Researcher: The target is the DprA winged helix domain-containing protein from unclassified Boseongicola, possibly one domain of a longer chain.
Target sequence: MDALDALEIATAYLRAAAPEFTVKDFSMNTGLNLDLATVTLDALASIGALEAGVGKGWDRSYVIKNRPSQRHGSF
Starting antibody, heavy (H:) and light (L:) variable domains, each numbered sequentially: VH: QVQLVQSGAEVKKPGASVKVSCKASGYNFTELMMHWVRQAPGQRPEWMGWIFPENGNTKYSQKFQDRVNLTRDTSASTVFMELINLRFEDTAIYYCIREDWSEPWGQGTLVTVSS VL: EIVLTQSPLSLPVTLGQPASISCRSSQDLVYVFGINILNWFQQRPGQSPRRLIYKNNNRVSGVPDRFSGSGSGTDFTLRISRVEAEDIGVYYCMQTLHNPYTFGQGTRLEIK

Structure prediction before any mutation:
């Protein structure tokens, strides 16, 4: 599996994930290593899809603000 | 103190299989994935794959996908690397390593494939 | 698979002088928002390797600030601003963006 697919993998996870999850939950269920997981989640937070919570490393949490849709251009 | 203690050296014939163990202590075993890396004489290190001990999920290098199997026994805090259909080119030292690549690595297990 | 090519393979230096180690990747290592997923490792004689730098330019906690990573895309450099005797060892670059993860050949740092 190519790392270029990481955002697609993250998007699929987020469609059905619990409203709040940790980096460990995300990494374990997507297979992304810690560095990829943290960059991916922080990128999604920077565009408003997630809100970064407290904690460091594996314990850092994120809250879903805007669940991914399969429709491009959805309102 | 963290320790990763691997099983001892093995001598195998081509076509056989080998199973190397890596027993972890001194940290929460299920917290981190475990990598396996090998280094053949005169070659750069090769990453083989990882396992998440908590749920058993794995990812393998495409080179090894058909021949490597990573498993764990959480009650024994141990991961296992099995490599099947051994070839002469599989002669190497095999290491287990925590996800954060921090020391210590496993001490290494020499696997020698000879006829 | 991604080939990482280090140069030089052997680097004799004088204590107190700077040192630079190059790592060239066969494909670019850029991930989202321009973040490069490249690591630098140090292996001192008789010790297990340790990670010095992750995501190209982030020092692991406890790594002296004389170590820095730079570059982007396919060209990366580990710099030691002022070499100390404890810096003797072998240095590897490693990418963890693409499967399989791959290492450079290593660069042996020696004191003249």
């Amino acid at each position: 599996m190519d790392a270029l697919d990481a955002l697609e993998i993250a998007t699929a996870y987020l469609r059905a994930a619990a409203p709040e999850f940790t980096v460990k939950d995300f990494s374990m269920n997507t297979g992304l290593n810690l560095d990829l997981a943290t960059v991916t989640l922080d990128a999604l937070a920077s565009i408003g899809a997630l809100e970064a919570g407290v904690g460091k490393g594996w314990d850092r949490s994120y809250v879903i603000k805007n669940r991914p849709s399969q429709r491009h251009g959805s309102f | 103190q963290v320790q990763l203690v691997q099983s001892g050296a093995e001598v195998k014939k081509p076509g056989a299989s080998v199973k190397v163990s890596c027993k972890a202590s001194g940290y929460n075993f299920t917290e981190l994935m475990m990598h396996w890396v090998r280094q053949a004489p005169g070659q750069r290190p090769e990453w083989m794959g990882w396992i998440f001990p908590e749920n058993g999920n794995t990812k393998y290098s495409q080179k090894f996908q058909d021949r490597v199997n990573l498993t764990r026994d959480t009650s024994a805090s141990t991961v296992f690397m099995e490599l099947i259909n051994l070839r002469f080119e599989d002669t190497a030292i095999y290491y287990c390593i925590r996800e954060d690549w921090s020391e210590p690595w496993g001490q290494g297990t020499l696997v020698t494939v000879s006829s | 698979e991604i080939v990482l090519t280090q140069s030089p393979l052997s680097l004799p230096v004088t204590l107190g002088q700077p040192a630079s180690i190059s790592c060239r990747s066969s494909q670019d290592l850029v991930y989202v928002f321009g973040i490069n997923i490249l690591n630098w490792f140090q292996q001192r004689p008789g010790q297990s390797p340790r990670r010095l730098i992750y995501k190209n330019n982030n020092r692991v906690s406890g790594v002296p600030d004389r170590f820095s990573g730079s570059g982007s895309g396919t060209d990366f450099t580990l710099r030691i601003s002022r070499v100390e005797a404890e810096d003797i060892g072998v240095y590897y670059c490693m990418q963890t963006l693409h499967n399989p993860y791959t290492f450079g050949q290593g660069t042996r740092l020696e004191i003249k």
Structures and effects here are all computed, not measured: likely, but unverified, predictions from a structural model.

Researcher: The starting design is the baseline. The first step pairs H:F52H with L:Y101D. H:Phe52, in the second heavy loop, lies against target Ser27 and Met28, while L:Tyr101, in the third light loop, hydrogen-bonds to target Asn33. What happens?

Modeller: The pair is a far poorer predicted binder, so the baseline stays. H:His52 keeps Met28 but loses Ser27, and L:Asp101 has no steady contact with the target. H:Glu99 gains a hydrogen bond to Ser27. A likely reason is the contact lost at both sites, though the step cannot divide the blame.

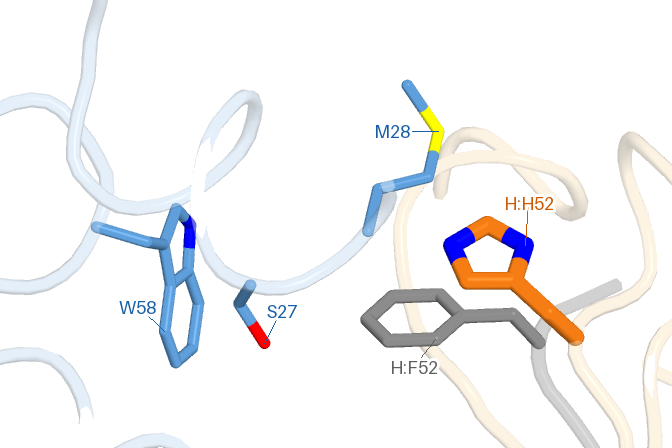
Close-up of H:F52H near target Ser27, Met28 and Trp58, with the old side chain gray, the new one orange and the target's residues blue. The close-ups each come from a single predicted structure, whose polar contacts are dashed; only those that persist from model to model count as bonds in the text.

Researcher: Next come L:Y31F and L:N39T, both in the first light loop. L:Tyr31 sits against target Ala6, Leu36, Val39 and Thr40 and hydrogen-bonds to Thr40. L:Asn39 only grazes Asp35.

Modeller: This step is favored by the calculation and becomes the new baseline. L:Phe31 gives up the bond to Thr40 but lies against Asp2, Ala3, Ala6, Leu36 and Val39. L:Thr39 still only grazes Asp35. Nearby, L:Val32 now reaches Ala3 and L:Leu97 forms a backbone-to-backbone hydrogen bond with Met1, while the salt bridge from L:Arg51 to Asp35 is lost. Phenylalanine probably suits this mostly nonpolar patch, but the two changes are not separated.

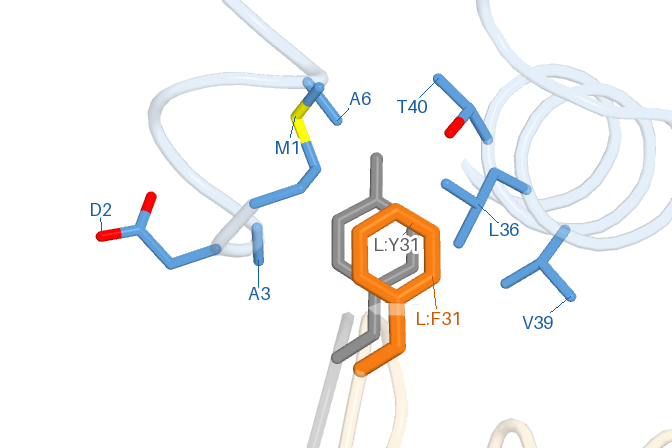
Close-up of L:Y31F with target Met1, Asp2, Ala3, Ala6, Leu36, Val39 and Thr40.

Researcher: Now a single change, L:Y101F. It removes only the hydroxyl from the tyrosine that hydrogen-bonds to target Asn33.

Modeller: It is predicted to bind much more weakly, and the baseline holds. The model finds no placement it trusts, so there are no new contacts to read. Because nothing else changes, the loss points to the hydroxyl: phenylalanine keeps the ring but cannot make that side-chain hydrogen bond to Asn33.

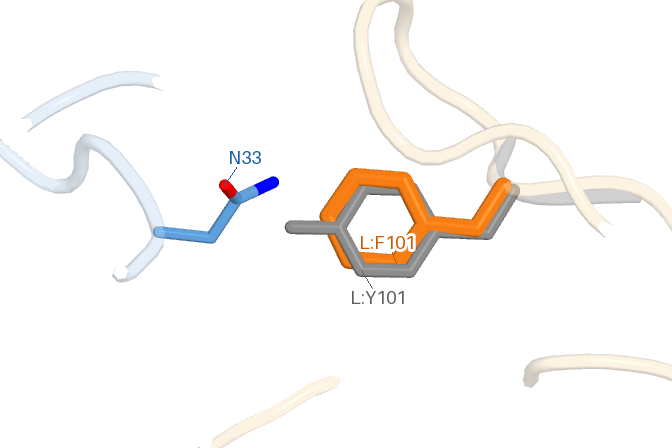
Close-up of L:Y101F beside target Asn33, with the variant laid onto the earlier design's pose.

Researcher: The next step combines L:F31Y with L:Y54D. L:Phe31 covers Asp2, Ala3, Ala6, Leu36 and Val39 on the target. L:Tyr54, a framework residue, has slight contact with Asp35.

Modeller: By the score this version is inferior, and it is not carried forward. L:Tyr31 recovers the hydrogen bond to Thr40 and keeps its old neighbors except Asp2. L:Asp54 brings a negative charge close to target Asp35, which is also negative. L:Lys55 gains a salt bridge with Asp35, but H:Phe52 loses Ser27 and L:Val32 loses Ala3. Repulsion between the two acids may contribute; the effect of tyrosine alone remains unknown.

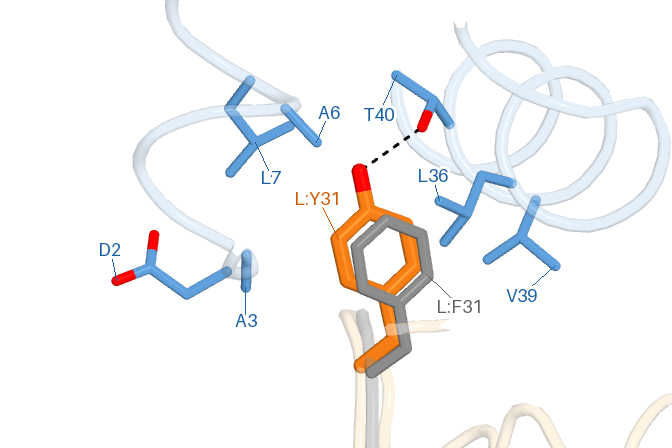
Close-up of L:F31Y with target Asp2, Ala3, Ala6, Leu7, Leu36, Val39 and Thr40.

Researcher: Four changes come together here: H:L32W, H:W50D, H:E99L and L:Y101R. In the baseline, H:Leu32 rests on target Trp58 and H:Trp50 on Gly31. H:Glu99 touches Trp58 and its side chain hydrogen-bonds to the backbone of Leu34. L:Tyr101 holds Asn33.

Modeller: The predicted effect is strongly negative, and the baseline is unchanged. No reliable pose emerges, so the new contacts are unknown. Losing L:Tyr101 could account for much of this, since removing its hydroxyl alone was already very costly, but the other three changes cannot be judged.

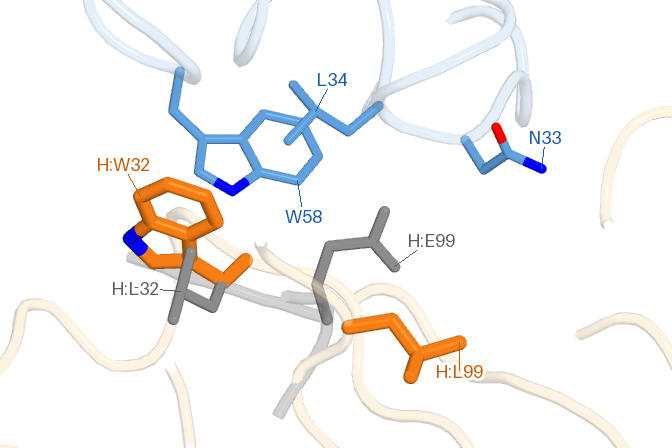
Close-up of H:E99L and H:L32W near target Asn33, Leu34 and Trp58, with the variant laid onto the earlier design's pose.

Researcher: What about L:V32F on its own? This first-loop valine touches only target Ala3.

Modeller: It is a better predicted binder and becomes the baseline. L:Phe32 reaches Ala3, Val39, Thr40 and Ala43, and neighboring L:Phe33 adds contact with Asp42. The backbone hydrogen bond between L:Leu97 and Met1 disappears. The larger aromatic side chain probably helps by covering more of this largely nonpolar surface.

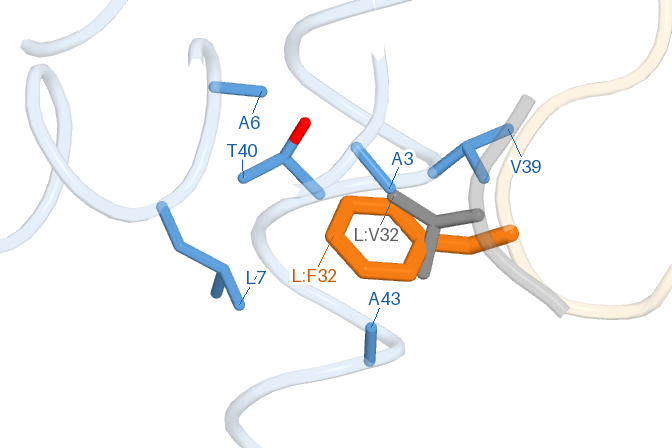
Close-up of L:V32F with target Ala3, Ala6, Leu7, Val39, Thr40 and Ala43.

Researcher: Another group of four: H:T30V, H:F52Y, L:F33A and L:Y101L. H:Thr30 makes marginal contact with target Lys24. H:Phe52 lies on Lys24, Ser27 and Met28, L:Phe33 on Asp42, Ala43 and Ser46, and L:Tyr101 hydrogen-bonds to Asn33.

Modeller: The calculation strongly disfavors the group, leaving the baseline in place. Again the model commits to no dependable arrangement. Leucine at L:101 cannot make the tyrosine's side-chain hydrogen bond, a plausible source of loss; what the other changes contribute is unresolved.

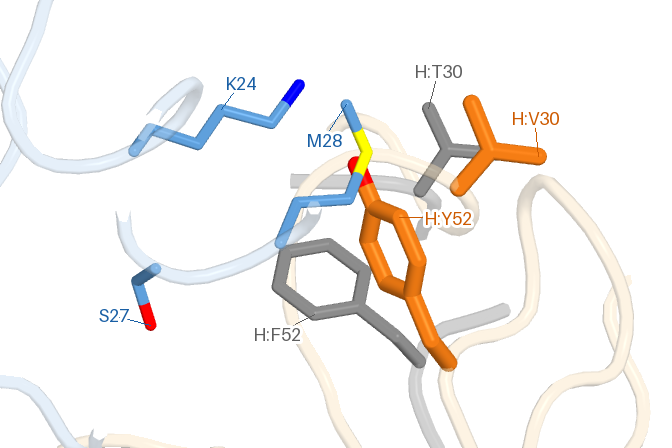
Close-up of H:F52Y and H:T30V near target Lys24, Ser27 and Met28, with the variant laid onto the earlier design's pose.

Researcher: Consider H:E31P, H:D100F, L:F31W and L:F32R. H:Glu31 is near target Asp59, a like charge, and H:Asp100 has no steady contact. L:Phe31 covers Asp2, Ala3, Ala6, Leu36 and Val39; L:Phe32 covers Ala3, Val39, Thr40 and Ala43.

Modeller: This combination is far inferior by the score, so it is dropped. Its pose is too uncertain to show what the new side chains touch. Putting charged arginine where L:Phe32 meets a mainly nonpolar surface is one likely problem, though not an isolated one.

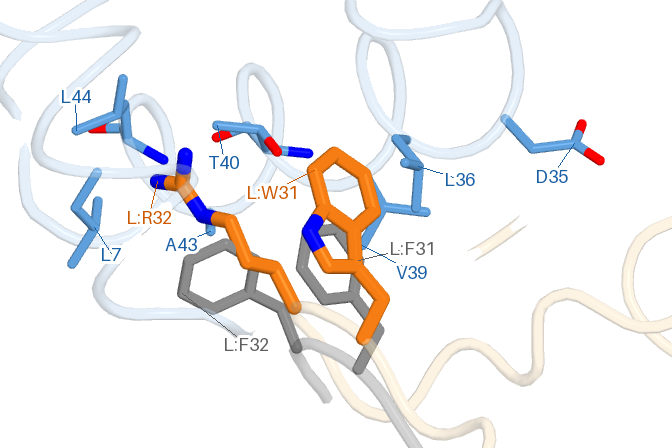
Close-up of L:F31W and L:F32R with target Leu7, Asp35, Leu36, Val39, Thr40, Ala43 and Leu44, the variant laid onto the earlier design's pose.

Researcher: Then L:F31N with L:H98Q. L:Phe31 has the same five target neighbors, and the side chain of L:His98, in the third light loop, hydrogen-bonds to the backbone of target Met1.

Modeller: Predicted binding is much weaker, and the baseline stays. No trustworthy pose shows where either new residue goes. Asparagine is smaller and more polar than phenylalanine, so it probably covers the nonpolar patch poorly, but the glutamine may also matter.

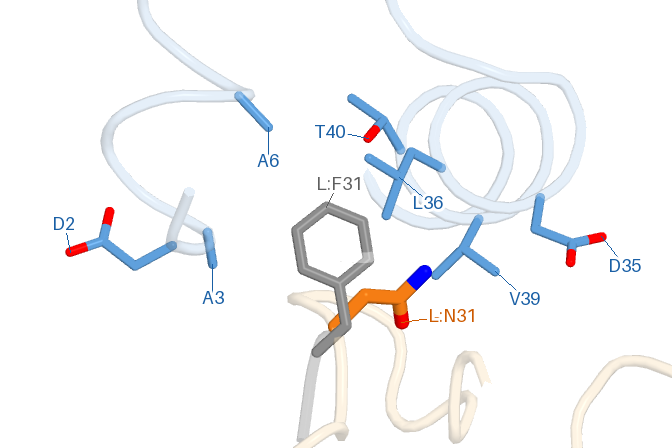
Close-up of L:F31N with target Asp2, Ala3, Ala6, Asp35, Leu36, Val39 and Thr40, the variant laid onto the earlier design's pose.

Researcher: L:F31W now appears alone. Does a larger aromatic do better than L:Phe31 against Asp2, Ala3, Ala6, Leu36 and Val39?

Modeller: No, it is a poorer predicted binder, and phenylalanine remains in the baseline. L:Trp31 keeps all five neighbors, adds Met1 and hydrogen-bonds to Thr40, while L:Phe32 loses Val39. The extra bulk may disturb that neighbor, but the contacts do not fully explain the loss.

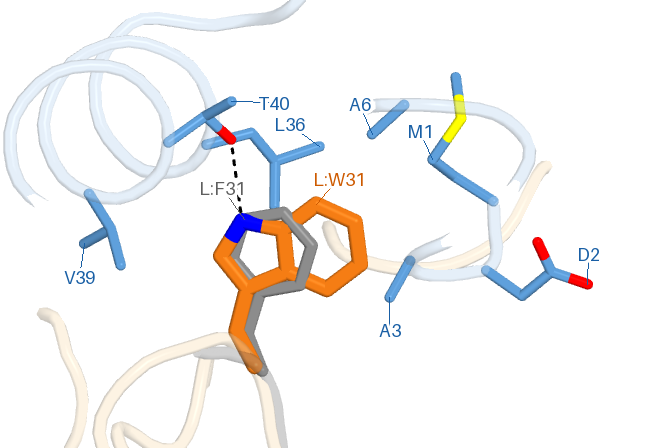
Close-up of L:F31W with target Met1, Asp2, Ala3, Ala6, Leu36, Val39 and Thr40.

Researcher: The next set is H:K59T, L:I35T, L:I37V and L:L97F. H:Lys59 grazes target Gly31. L:Ile35 rests on Val39, L:Ile37 on Leu36, and L:Leu97 has slight contact with Met1 and Leu36.

Modeller: The set is strongly disfavored by the calculation and does not advance. The new residues at H:59, L:35 and L:37 keep their target neighbors, and L:Phe97 settles more firmly on Leu36. H:Glu31 gains a backbone hydrogen bond to Lys24, and H:Trp50 reaches Leu32 and Asn33. However, H:Leu32 loses Trp58, H:Glu99 loses its bond to the Leu34 backbone, and L:Phe31 loses Asp2. Those losses may outweigh the gains, but no single change can be blamed.

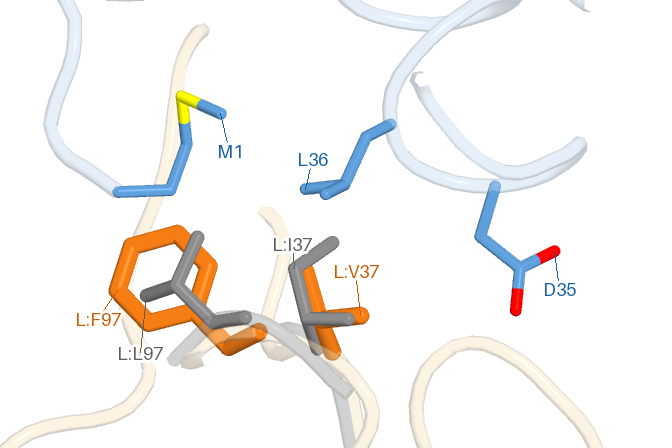
Close-up of L:I37V and L:L97F with target Met1, Asp35 and Leu36.

Researcher: How do L:F32G and L:L97V fare? L:Phe32 covers Ala3, Val39, Thr40 and Ala43, and L:Leu97 still has only slight contact with Met1 and Leu36.

Modeller: Together they make a far poorer predicted binder, and the baseline is kept. L:Gly32 retains just a slight touch on Ala3, while L:Val97 is much like the leucine. L:Phe33 picks up Ala3, Leu7 and Val39, but L:Phe31 loses Asp2 and Ala3, and H:Phe52 loses Lys24. The missing side chain at L:32 is the likelier cause, as glycine cannot cover that surface.

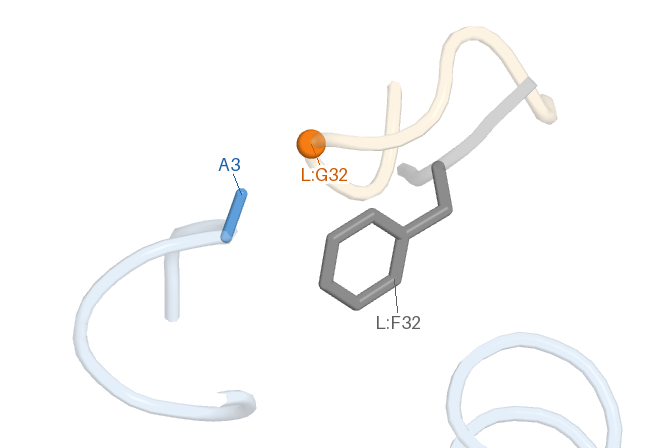
Close-up of L:F32G beside target Ala3, with the old binder laid onto the new pose.

Researcher: L:F32N comes with L:I37T. The phenylalanine has the same four neighbors, and L:Ile37 rests on Leu36.

Modeller: The predicted effect is again strongly negative, with no change to the baseline. The model gives no firm pose. Both changes put smaller, more polar side chains against largely nonpolar neighbors, which probably hurts, but their shares are unknown.

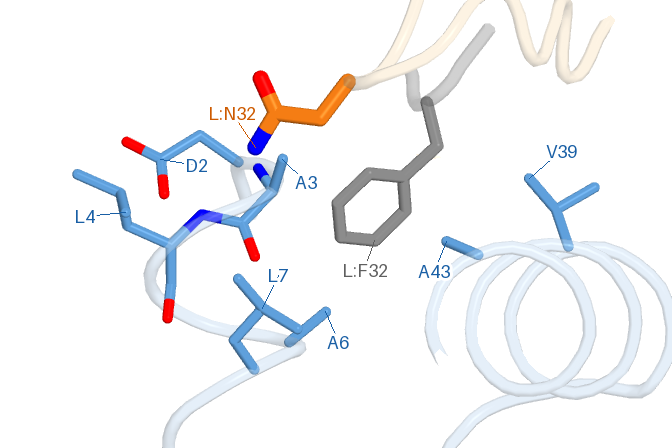
Close-up of L:F32N with target Asp2, Ala3, Leu4, Ala6, Leu7, Val39 and Ala43, the variant laid onto the earlier design's pose.

Researcher: Two charge-preserving changes follow: H:D100E and L:K55R. H:Asp100 has no steady contact, and L:Lys55, in the second light loop, lies against target Asp35.

Modeller: The step is about level with the baseline, which therefore stays. H:Glu100 now touches Leu34, L:Arg55 adds a salt bridge to its contact with Asp35, and H:Lys59 hydrogen-bonds to the backbone of Gly31. The contacts do not show why these additions bring no predicted gain.

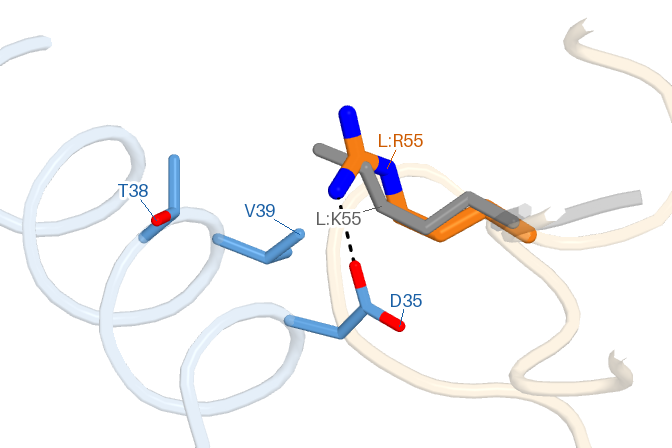
Close-up of L:K55R with target Asp35, Thr38 and Val39.

Researcher: Is H:L32F, alone, any different? H:Leu32, in the first heavy loop, rests on target Trp58.

Modeller: Hardly: the calculation places it level with the baseline, so it is not adopted. H:Phe32 keeps Trp58, H:Met33 reaches Asn33 and Trp58, and H:Glu99 touches Asn33. Either nonpolar side chain apparently suits the tryptophan.

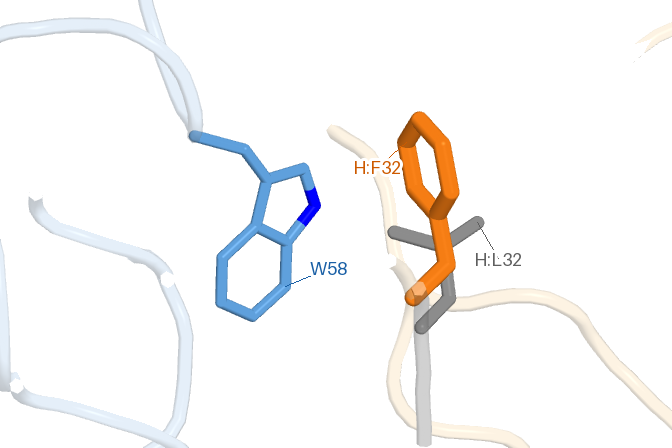
Close-up of H:L32F beside target Trp58.

Researcher: H:L32F returns with L:I37M, L:T96N and L:H98S. L:Ile37 rests on Leu36, the backbone of L:Thr96 hydrogen-bonds to Asn33, and the side chain of L:His98 hydrogen-bonds to the Met1 backbone.

Modeller: This combination is predicted to bind more tightly and becomes the baseline. L:Met37 reaches Asp35, Leu36 and Val39. L:Asn96 keeps the backbone bond and adds one to Asp35, while L:Ser98 preserves the bond to Met1. H:Phe32 stays on Trp58, H:Met33 also touches it, H:Glu31 forms a salt bridge with Lys24, and H:Glu99 adds a backbone hydrogen bond to Trp58. Since H:L32F alone was neutral, the gain probably needs the light-chain changes, which are not separated.

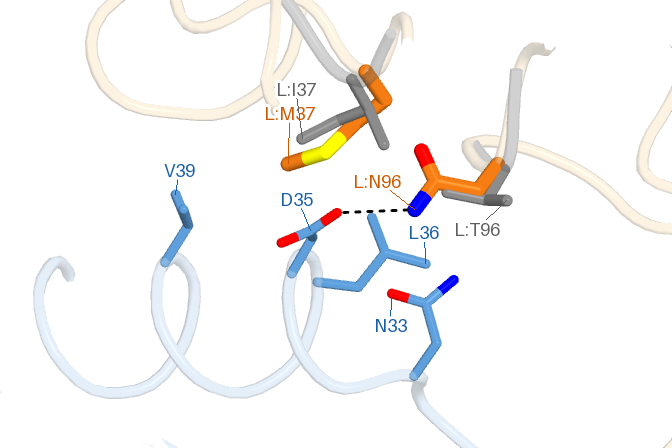
Close-up of L:T96N and L:I37M with target Asn33, Asp35, Leu36 and Val39.

Researcher: And H:E99W with L:K55S? H:Glu99, in the third heavy loop, touches Asn33, Leu34 and Trp58, with a side-chain bond to the Leu34 backbone and a backbone bond to Trp58. L:Lys55 lies against Asp35.

Modeller: It is far inferior by the score, and the baseline stands. There is no dependable pose to read. Tryptophan lacks glutamate's acidic group, and serine lacks lysine's positive charge near Asp35; either loss could matter.

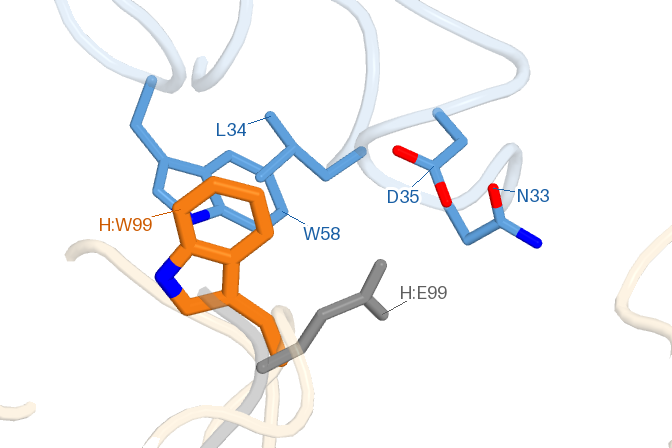
Close-up of H:E99W with target Asn33, Leu34, Asp35 and Trp58, the variant laid onto the earlier design's pose.

Researcher: Which design is best overall?

Modeller: The one from the H:L32F, L:I37M, L:T96N and L:H98S step, which also carries L:Y31F, L:N39T and L:V32F. It is a far better predicted binder than the starting design.
Best design: VH: QVQLVQSGAEVKKPGASVKVSCKASGYNFTEFMMHWVRQAPGQRPEWMGWIFPENGNTKYSQKFQDRVNLTRDTSASTVFMELINLRFEDTAIYYCIREDWSEPWGQGTLVTVSS VL: EIVLTQSPLSLPVTLGQPASISCRSSQDLVFFFGINMLTWFQQRPGQSPRRLIYKNNNRVSGVPDRFSGSGSGTDFTLRISRVEAEDIGVYYCMQNLSNPYTFGQGTRLEIK

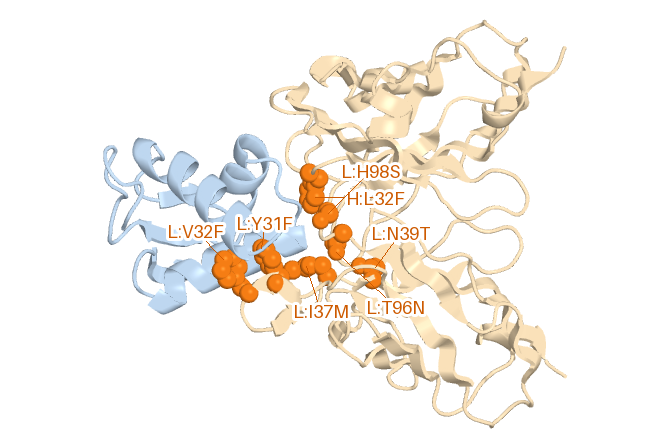
The whole final complex, with the target pale blue, the binder pale orange and the side chains that differ from the start shown as orange spheres.

Researcher: What does this target want from a binder?

Modeller: The predictions favor an aromatic first light loop against the target's nonpolar helix surface. At L:32, phenylalanine beats valine on its own, and every step with glycine, asparagine or arginine there fares far worse, though always in company. At L:31, phenylalanine is the best supported: tryptophan alone is poorer, and the tyrosine and asparagine results are shared with other changes.

L:101 calls for tyrosine, whose hydroxyl reaches Asn33. Losing that hydroxyl alone is very costly, and aspartate, arginine and leucine all appear in far poorer combinations. H:Glu99 is worth keeping for its contacts with Leu34 and Trp58, although leucine and tryptophan were never tried there alone. H:32 needs a nonpolar side chain for Trp58; leucine and phenylalanine are about equal.

Near Asp35, the predictions favor positive or hydrogen-bonding partners, such as L:Arg51, L:Lys55 and L:Asn96, and advise against adding an acid. Near Lys24, H:Glu31 and H:Glu54 supply the matching negative charge, though H:Glu54 was never varied. H:Phe52 is a sensible residue to retain, but both of its replacements came with changes at L:101, so its own importance remains open.